Computed effects of sequence swaps in a nanobody against a WbuC-family cupin fold metalloprotein

The target is a cupin fold metalloprotein of the WbuC family from Gammaproteobacteria.

Target sequence: MRPHRHPHTFELLLPLRGRFVVLNFDDRGTVTHRAILGETCTVLEMAAGTWHAVLSLDTGGIIFEVKHGGYQPVAADDYAHWAPAEGEPGTTELMAWYAQAQVGDSTFCRLRR

Starting nanobody, numbered sequentially along the chain: QVQLQESGGGLVQAGGSLRLSCAASGRTSSIDLMGWFRKAPGKEREFVAAIDLEEDTIYYADSVKGRFAFSRDNAKNTVYLQMNSLKPEDTAVYYCVAASLHRTPSGTYFTVNYWGQGTQVTVSS

Computed backbone of the complex, before any changes:
């Protein structure tokens, strides 16, 4: 999944099954926070407008998500344009990068070219 | 729209039992998971238990595992939480929740779309 944000709601995440890497990014795509949900923390809350990505580390991982207003489609401007969209070339490499990225790492470059 | 109506809360002595019910009405075909959160004064909201309505998989918070039991009645779109061996720490407003499933390459999500109004559970020592 591309990094994205929810400009009008917080987001609370907790694992129902498995472990998840949760990354936060600044507006330039530099990693600002990294957590392993289901290993080092059991709940994570992110402020409205926080750029983030989530990756399941275990097969069959399930995450529980709470935010105001429930599920809403993410607007085009609220997806990170510096990362490949789902189904584009580079998505597999992006997900592998999520697993390894550390605070301070640069944005994953688009791989379409 | 989905409406959730909780019932079964009340006052009980420590060690006692209560059974909470939550009936869903409206456009219930969009619900993939039902569950319970609780909120005690001065504490953050806490996940209690949930059931995946398609797979019948039940999830429990560690604090209630072995004491609480989740069940459902599909004909009535109703879920139940049997709460046994209650402790004063279980005192809270219990909220029924309903969530929808979203599968992504990065993981499976249950996103809470609906909350009930809550039912008070008070466990006296």
């Amino acid at each position: 999944m591309r990094p994205h944000r929810h400009p009008h709601t917080f987001e609370l995440l907790l694992p129902l099954r498995g472990r998840f890497v949760v990354l936060n990014f600044d507006d330039r795509g530099t990693v600002t926070h990294r957590a392993i949900l289901g290993e080092t923390c059991t709940v994570l809350e992110m402020a409205a407008g926080t750029w983030h990505a989530v990756l399941s580390l275990d097969t069959g991982g399930i995450i529980f998500e709470v935010k105001h207003g429930g599920y809403q489609p993410v607007a085009a401007d609220d997806y990170a344009h510096w990362a490949p969209a789902e189904g584009e070339p580079g998505t597999t490499e992006l997900m592998a990068w999520y697993a390894q990225a550390q605070v301070g790492d640069s944005t994953f470059c688009r791989l379409r070219r | 729209q989905v409406q959730l109506q909780e019932s079964g809360g009340g006052l009980v002595q420590a060690g006692g039992s209560l059974r909470l019910s939550c009936a869903a009405s409206g456009r219930t075909s969009s619900i993939d998971l039902m569950g319970w959160f609780r909120k005690a004064p001065g504490k953050e909201r806490e996940f209690v238990a949930a059931i995946d309505l398609e797979e019948d998989t039940i999830y429990y918070a560690d604090s209630v595992k072995g004491r609480f039991a989740f069940s459902r009645d599909n004909a009535k779109n109703t879920v139940y939480l049997q709460m046994n061996s209650l402790k004063p720490e279980d005192t809270a407003v219990y909220y029924c929740v309903a969530a929808s499933l979203h599968r992504t390459p990065s993981g499976t999500y249950f996103t809470v779309n609906y909350w009930g109004q809550g039912t008070q559970v008070t466990v006296s020592s």

Nothing here was measured in a laboratory: the structures are computed models, and each effect was called from a structure prediction model's score for the interface.

The first mutant, Ala99Ile/Phe110Trp, changed two CDR3 residues of the starting nanobody. It was inferior by the score, so the starting nanobody stayed the parent sequence. There, Phe110 packed against target Ile62 and Phe64 and its backbone paired with Ile63 and Glu65, while Ala99 only brushed Phe64. Neither new side chain was placed reliably. The added bulk may have been hard to fit, but the two swaps cannot be separated.

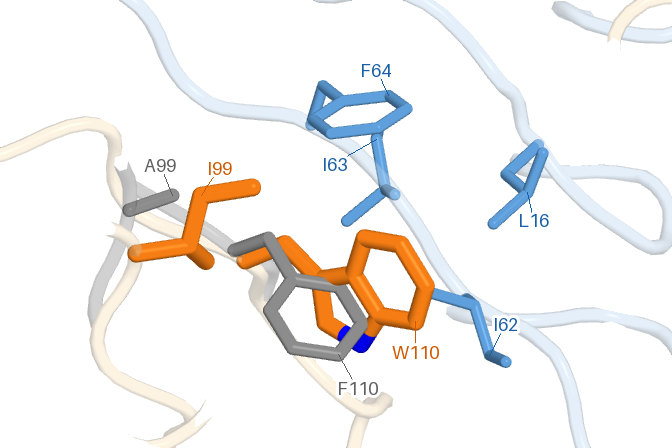
Ala99Ile/Phe110Trp near target Leu16, Ile62, Ile63 and Phe64, with old side chains in gray, new ones in orange and target residues in blue. Each close-up shows one of several predicted models, with close polar atoms joined by dashes; the description keeps to bonds found in a majority of the models.

Phe110Asp/Thr111Tyr altered neighboring CDR3 positions. Its predicted affinity decreased greatly, and the parent sequence was kept. Phe110 had been lying on the greasy Ile62 and Phe64 of the target, and Thr111 had hydrogen bonded to target Glu65 while touching Gly70 and Tyr71. The model gave no dependable position for either replacement. A charged aspartate probably suits that greasy surface poorly; the share due to Thr111Tyr is unknown.

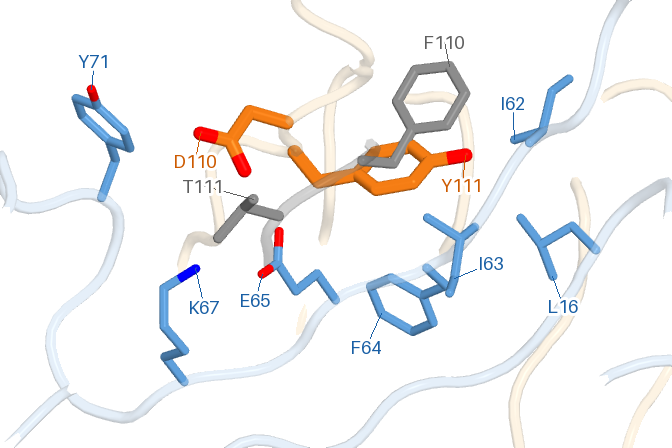
Phe110Asp/Thr111Tyr with target Leu16, Ile62, Ile63, Phe64, Glu65, Lys67 and Tyr71.

Leu33Met/Tyr59Gln paired a CDR1 swap with one in CDR2. The predicted effect was strongly negative, leaving the parent sequence in place. Leu33 had packed on target Phe64, and Tyr59 on target Leu16. With both changed, neither residue had a trustworthy placement. Glutamine is more polar than tyrosine and lacks its ring, which may have weakened the contact with Leu16, although methionine could also have contributed.

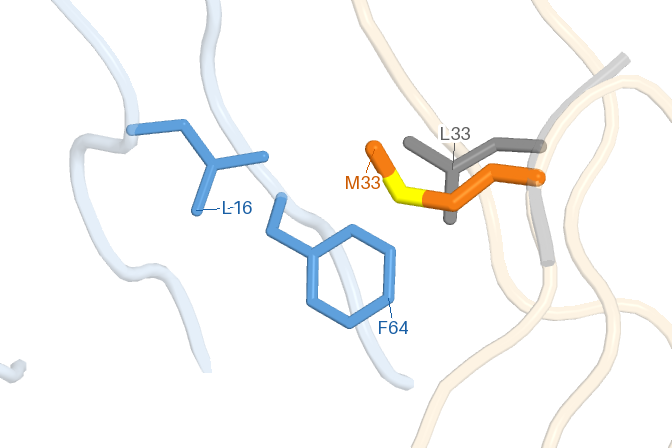
Leu33Met with target Leu16 and Phe64.

The Tyr59Asp mutant tested that CDR2 position alone. It was inferior by the score and was not carried forward. The parent's tyrosine rested against target Leu16, whereas the aspartate could not be positioned with confidence. An acidic side chain offers little to a greasy leucine, a likely reason for the drop.

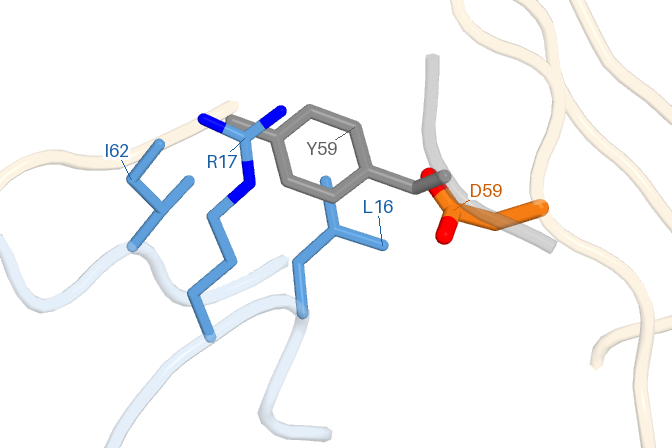
Tyr59Asp with target Leu16, Arg17 and Ile62.

In CDR3, Ser106Ile/Thr111Ile put isoleucine at two hydroxyl-bearing positions. Predicted affinity fell by a large margin, so the parent sequence was unchanged. The Ser106 side chain had hydrogen bonded to the backbone of target Met1 and Val54, and its own backbone had paired with Ser56; Thr111 had hydrogen bonded to Glu65. Both isoleucines were modelled without a clear position. Isoleucine's side chain cannot hydrogen bond, so lost polar contacts are a plausible cause.

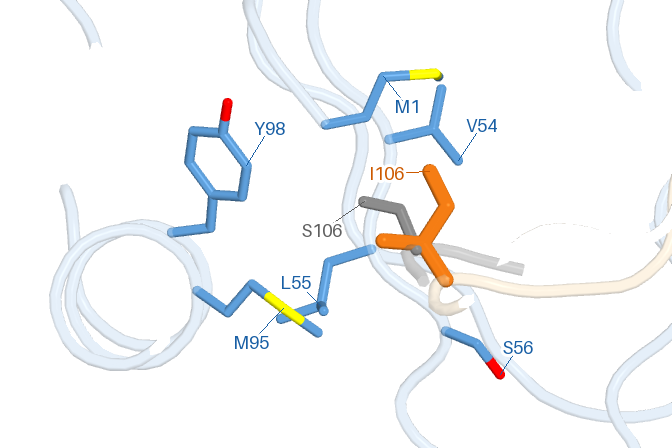
Ser106Ile with target Met1, Val54, Leu55, Ser56, Met95 and Tyr98.

Thr111Ile was then made by itself. This mutant was also inferior by the score, though by less than the double mutant, and the parent sequence remained. Threonine at this CDR3 position had combined a hydrogen bond to target Glu65 with packing on Gly70 and Tyr71; the isoleucine had no reliable placement. Losing the hydroxyl probably mattered. The smaller drop also suggests that Ser106Ile added to the double mutant's loss.

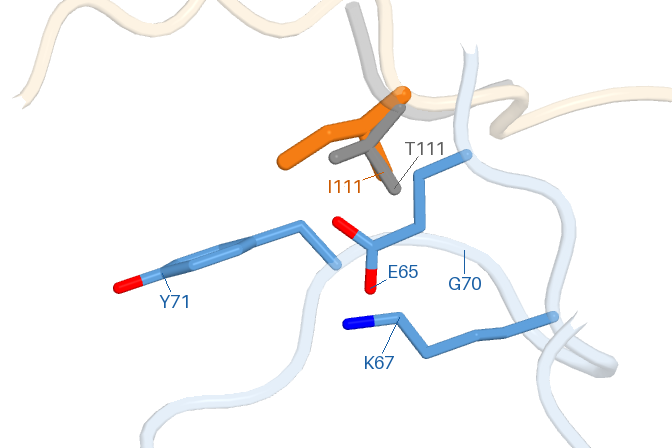
Thr111Ile with target Glu65, Lys67, Gly70 and Tyr71.

Glu55Val replaced an acidic CDR2 residue. The score was essentially unchanged, and the swap was not adopted. Glu55 had made only marginal contact with target Arg17, and Val55 made no lasting contact at all. Elsewhere, binder Arg45 came to rest on target Phe10. The opposite charges of Glu55 and Arg17 apparently contributed little at such weak contact.

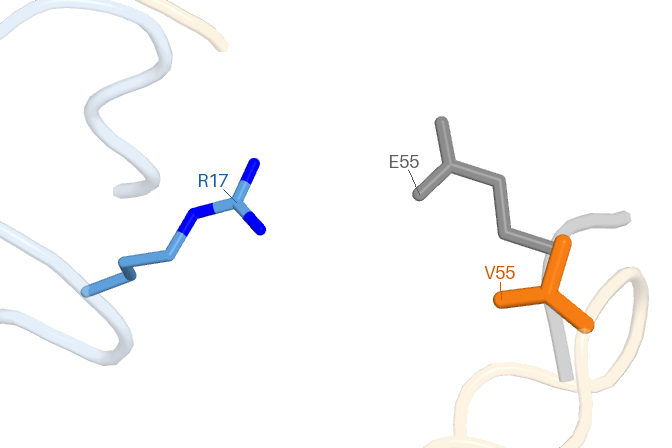
Glu55Val with target Arg17.

Gly107Val/Phe110Tyr changed two CDR3 residues. This mutant was superior by the score and became the new parent sequence. Gly107 had merely grazed target Ser56, while Val107 packed on Phe20, Val54, Ser56 and Ile63. Tyr110 kept its predecessor's packing and backbone pairing and added contact with Leu16. Valine's larger greasy side chain may have helped, but the swaps came together, so neither can be credited alone. Some contacts disappeared, including Phe47 with Leu14 and Val112 with Phe64.

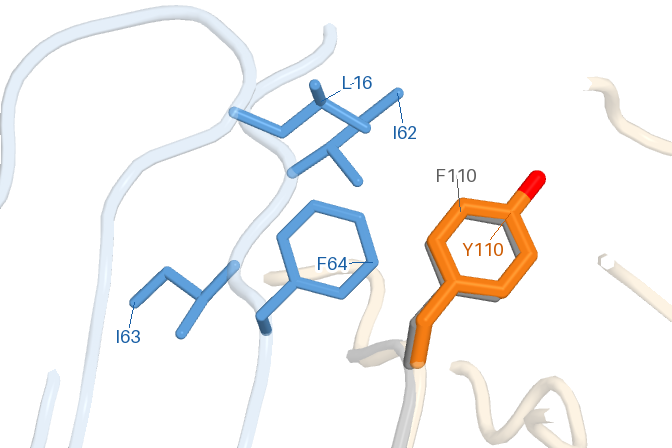
Phe110Tyr with target Leu16, Ile62, Ile63 and Phe64.

On that new background, Tyr109Ile/Asn113Lys altered two more CDR3 residues. Predicted affinity decreased, and the parent sequence stayed. Ile109 still packed on target Ile63 and Glu65, as Tyr109 had. The Asn113 side chain, however, had hydrogen bonded to the backbone of target Tyr71, and Lys113 was left with only faint contact there. Binder His102 also lost its packing on Tyr71. The missing hydrogen bond may explain part of the decline, though the loss of tyrosine's ring cannot be excluded.

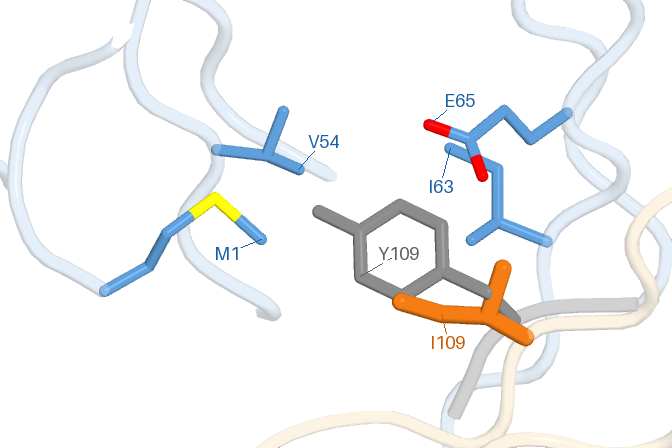
Tyr109Ile with target Met1, Val54, Ile63 and Glu65.

Ala50Trp placed a large aromatic residue in CDR2. The predicted effect was strongly negative, and the swap was dropped. Ala50 had no steady target contact, while Trp50 packed on target Leu16. Yet Tyr59 lost Ile62, and Thr108 lost both its packing on Ile62 and its backbone bond with Gly61. The tryptophan's size probably disturbed neighboring contacts worth more than the one it made.

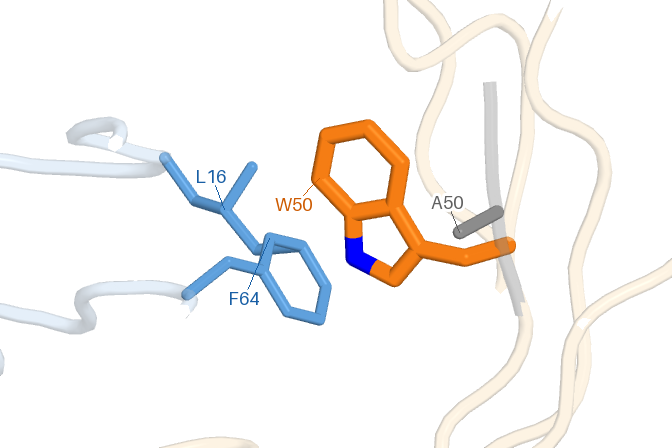
Ala50Trp with target Leu16 and Phe64.

Tyr59Ile/Val112Pro joined a CDR2 swap to one in CDR3. The mutant was far inferior by the score, and the parent sequence was retained. Tyr59 had packed on target Leu16 and Ile62; Val112 had packed on Val66 and paired its backbone with Glu65. Neither substitute was confidently placed. Proline is generally a poor fit for backbone pairing, a likely problem here, but the effect of Tyr59Ile remains unresolved.

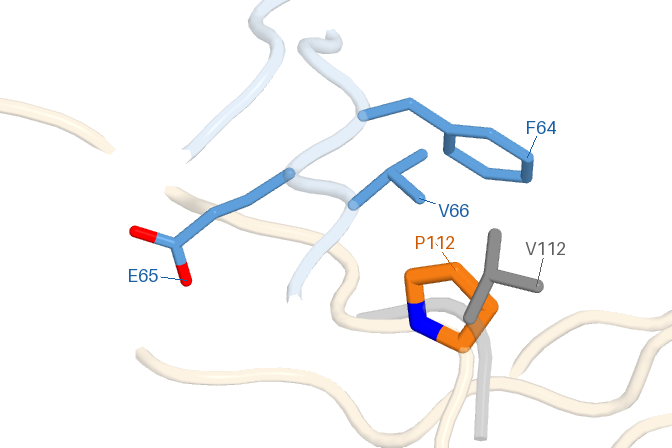
Val112Pro with target Phe64, Glu65 and Val66.

Thr108Asn was a single CDR3 swap. It was superior by the score and was carried forward as the parent sequence. At the site itself, contacts were lost: Thr108 had paired its backbone with target Gly61 and Ile63 and packed on Ile62, while Asn108 kept only the pairing with Ile63. Nearby, Pro105 and Ser106 gained packing on Met95, and Val112 regained Phe64. The benefit may therefore have been indirect, as the residue's own contacts do not account for it.

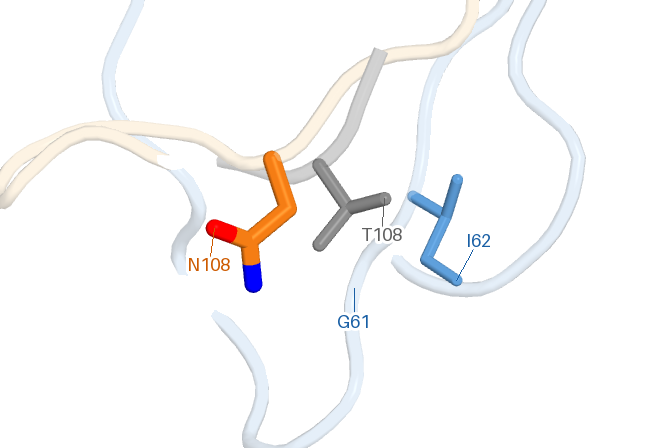
Thr108Asn with target Gly61 and Ile62.

Tyr109Asn/Tyr110Trp changed adjacent CDR3 tyrosines. Predicted affinity dropped sharply, and the parent sequence was kept. Tyr109 had packed on target Ile63 and Glu65; Tyr110 had covered Leu16, Ile62 and Phe64 while its backbone paired with Ile63 and Glu65. Neither new residue took a well-defined position. Asparagine lacks an aromatic ring and tryptophan is bulkier than tyrosine, so either could have contributed.

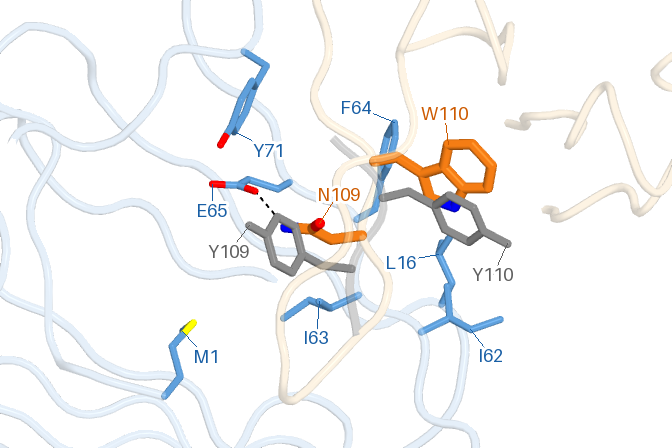
Tyr109Asn/Tyr110Trp with target Met1, Leu16, Ile62, Ile63, Phe64, Glu65 and Tyr71.

His102Trp/Thr111Arg came next, both swaps in CDR3. The mutant was inferior by the score, so the parent sequence did not change. Arg111 formed a salt bridge with target Glu65 but also sat near the like-charged Lys67. Trp102 lost the histidine's packing on Tyr71, and Asn113 lost its hydrogen bond to that residue's backbone. The gain in charge pairing was probably offset by these losses and the nearby lysine.

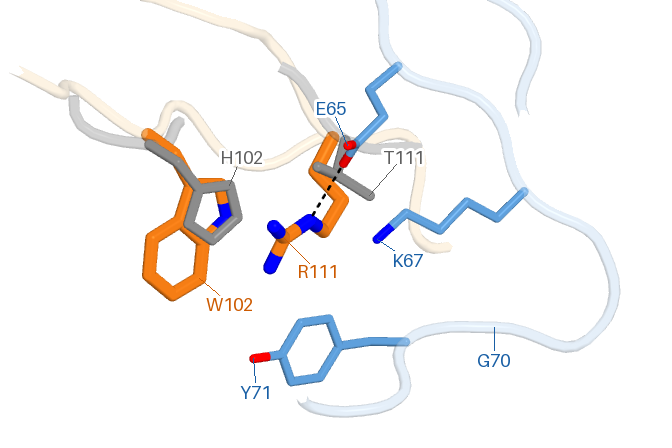
His102Trp/Thr111Arg with target Glu65, Lys67, Gly70 and Tyr71.

Tyr109Asp tested an acid in CDR3 by itself. Its predicted effect was negative, and it was not carried forward. Tyr109 had packed on target Ile63 and Glu65. Asp109 still touched Ile63, but now placed a negative charge close to that of Glu65. Repulsion between the two acids is the likely reason.

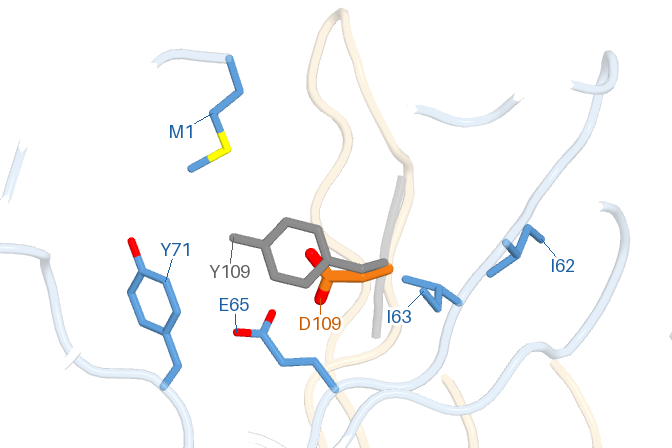
Tyr109Asp with target Met1, Ile62, Ile63, Glu65 and Tyr71.

Asn108Gln lengthened the CDR3 side chain at 108 while keeping its amide. Predicted affinity decreased, and asparagine stayed in the parent sequence. Oddly, Gln108 recovered the backbone bond with target Gly61 and the packing on Ile62. Ser106, however, lost its hydrogen bonds to the backbone of Met1 and Val54, and Pro105 lost Met95. The extra length may have shifted the loop, but contacts at 108 alone do not explain the result.

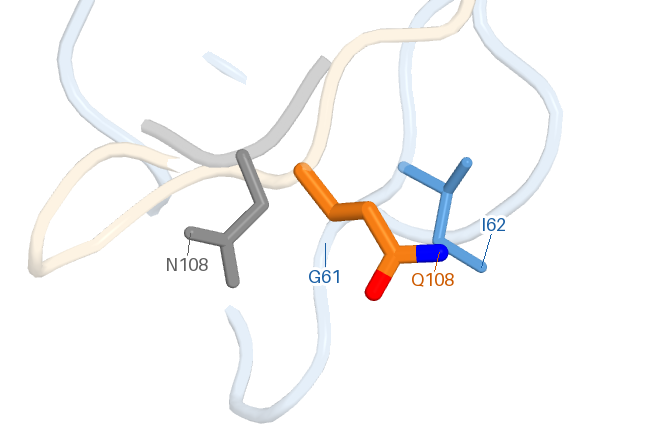
Asn108Gln with target Gly61 and Ile62.

Pro105Val/Thr111Ser modified both ends of the CDR3 contact region. This mutant was superior by the score and became the parent sequence. Pro105 had packed on target Glu86 and Met95; Val105 kept both, added Thr91 and made a backbone hydrogen bond to Glu86. Ser111 preserved the hydrogen bond to Glu65 and the packing on Tyr71, but not that on Gly70. Valine's backbone is freer to hydrogen bond than proline's, which may have helped, although the pair was never split.

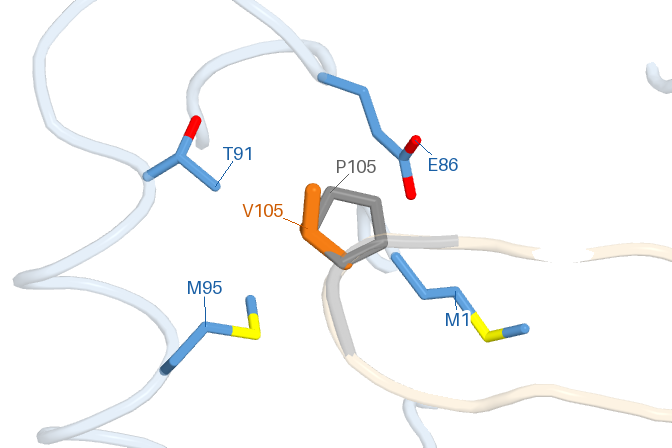
Pro105Val with target Met1, Glu86, Thr91 and Met95.

Tyr110Gly removed a whole CDR3 side chain. The predicted effect was strongly negative, and the parent sequence was kept. Gly110 retained the backbone pairing with target Ile63 and Glu65 but lost all packing on Leu16, Ile62 and Phe64. Since this was a single swap, the tyrosine side chain itself appears important, most likely for its greasy aromatic surface.

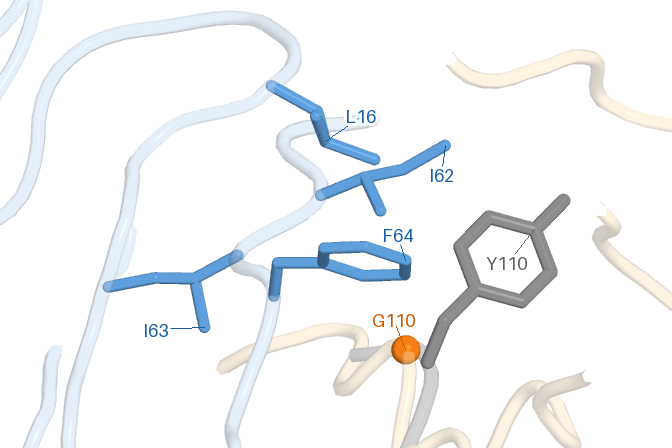
Tyr110Gly with target Leu16, Ile62, Ile63 and Phe64.

Leu33Ile/Thr104Arg combined CDR1 and CDR3 swaps. It was far inferior by the score and was not adopted. Ile33 still packed on target Phe64, while Arg104 exchanged Thr104's contact with Glu86 for one with Met1. Val105 lost Thr91, and Ser106 and Val107 lost Met1, yet several other contacts were gained. The contacts do not clearly explain so large a drop, and the swaps were not tested separately.

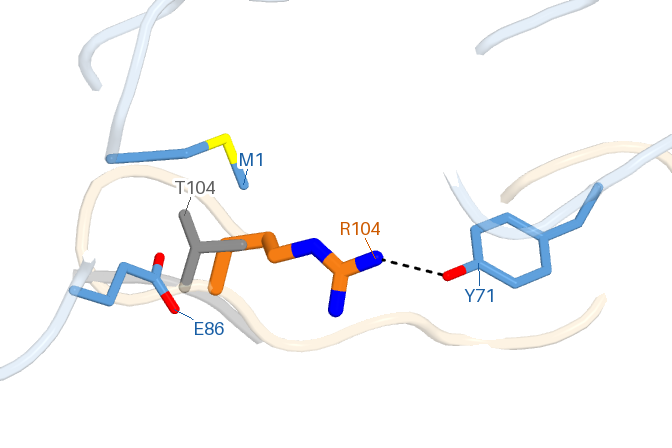
Thr104Arg with target Met1, Tyr71 and Glu86.

The best design was thus the Pro105Val/Thr111Ser mutant, which also carried Gly107Val, Thr108Asn and Phe110Tyr. It was far superior to the starting nanobody by the score, with moderate confidence in its predicted interface.

Best nanobody: QVQLQESGGGLVQAGGSLRLSCAASGRTSSIDLMGWFRKAPGKEREFVAAIDLEEDTIYYADSVKGRFAFSRDNAKNTVYLQMNSLKPEDTAVYYCVAASLHRTVSVNYYSVNYWGQGTQVTVSS

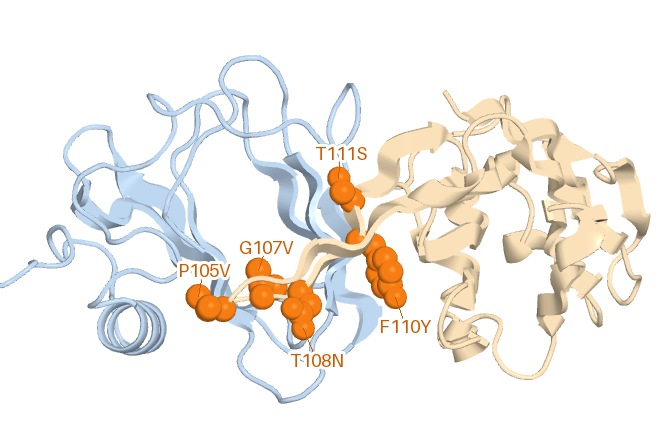
The whole final complex, with the target in pale blue, the binder in pale orange and side chains that differ from the start as orange spheres.

For this target, the predictions favor a binder whose CDR3 backbone pairs with Ser56, Ile63 and Glu65 while its side chains cover the greasy surface around Leu16, Ile62 and Phe64. Position 110 is central and seems to want tyrosine: glycine alone was very costly, and tryptophan and aspartate did poorly, though always alongside another swap. Tyrosine is also favored at 109, where aspartate alone was unfavorable near Glu65, and at 59, where aspartate alone also lowered the score. Leucine at 33 is the safer choice, although its replacements were tested only in pairs.

Position 111 appears to need a small hydroxyl side chain that can reach Glu65: threonine and serine both served, while isoleucine alone did not. Ser106 is best kept for its hydrogen bonds to the backbone of Met1 and Val54, and Asn113 for its bond to that of Tyr71, with less certainty because both were changed only in company. Valine at 105 and 107 is favored, again from paired swaps. Asparagine at 108 outscored both threonine and glutamine in single swaps, for reasons its own contacts do not reveal.

The predictions advise against bulk at position 50, acids facing Glu65 or the greasy patch, and, more tentatively, proline at 112. Position 55 looks tolerant, since losing its glutamate changed little. A new contact is not enough in itself: Trp50 and Arg111 each gained one, yet their mutants scored lower as other contacts were lost.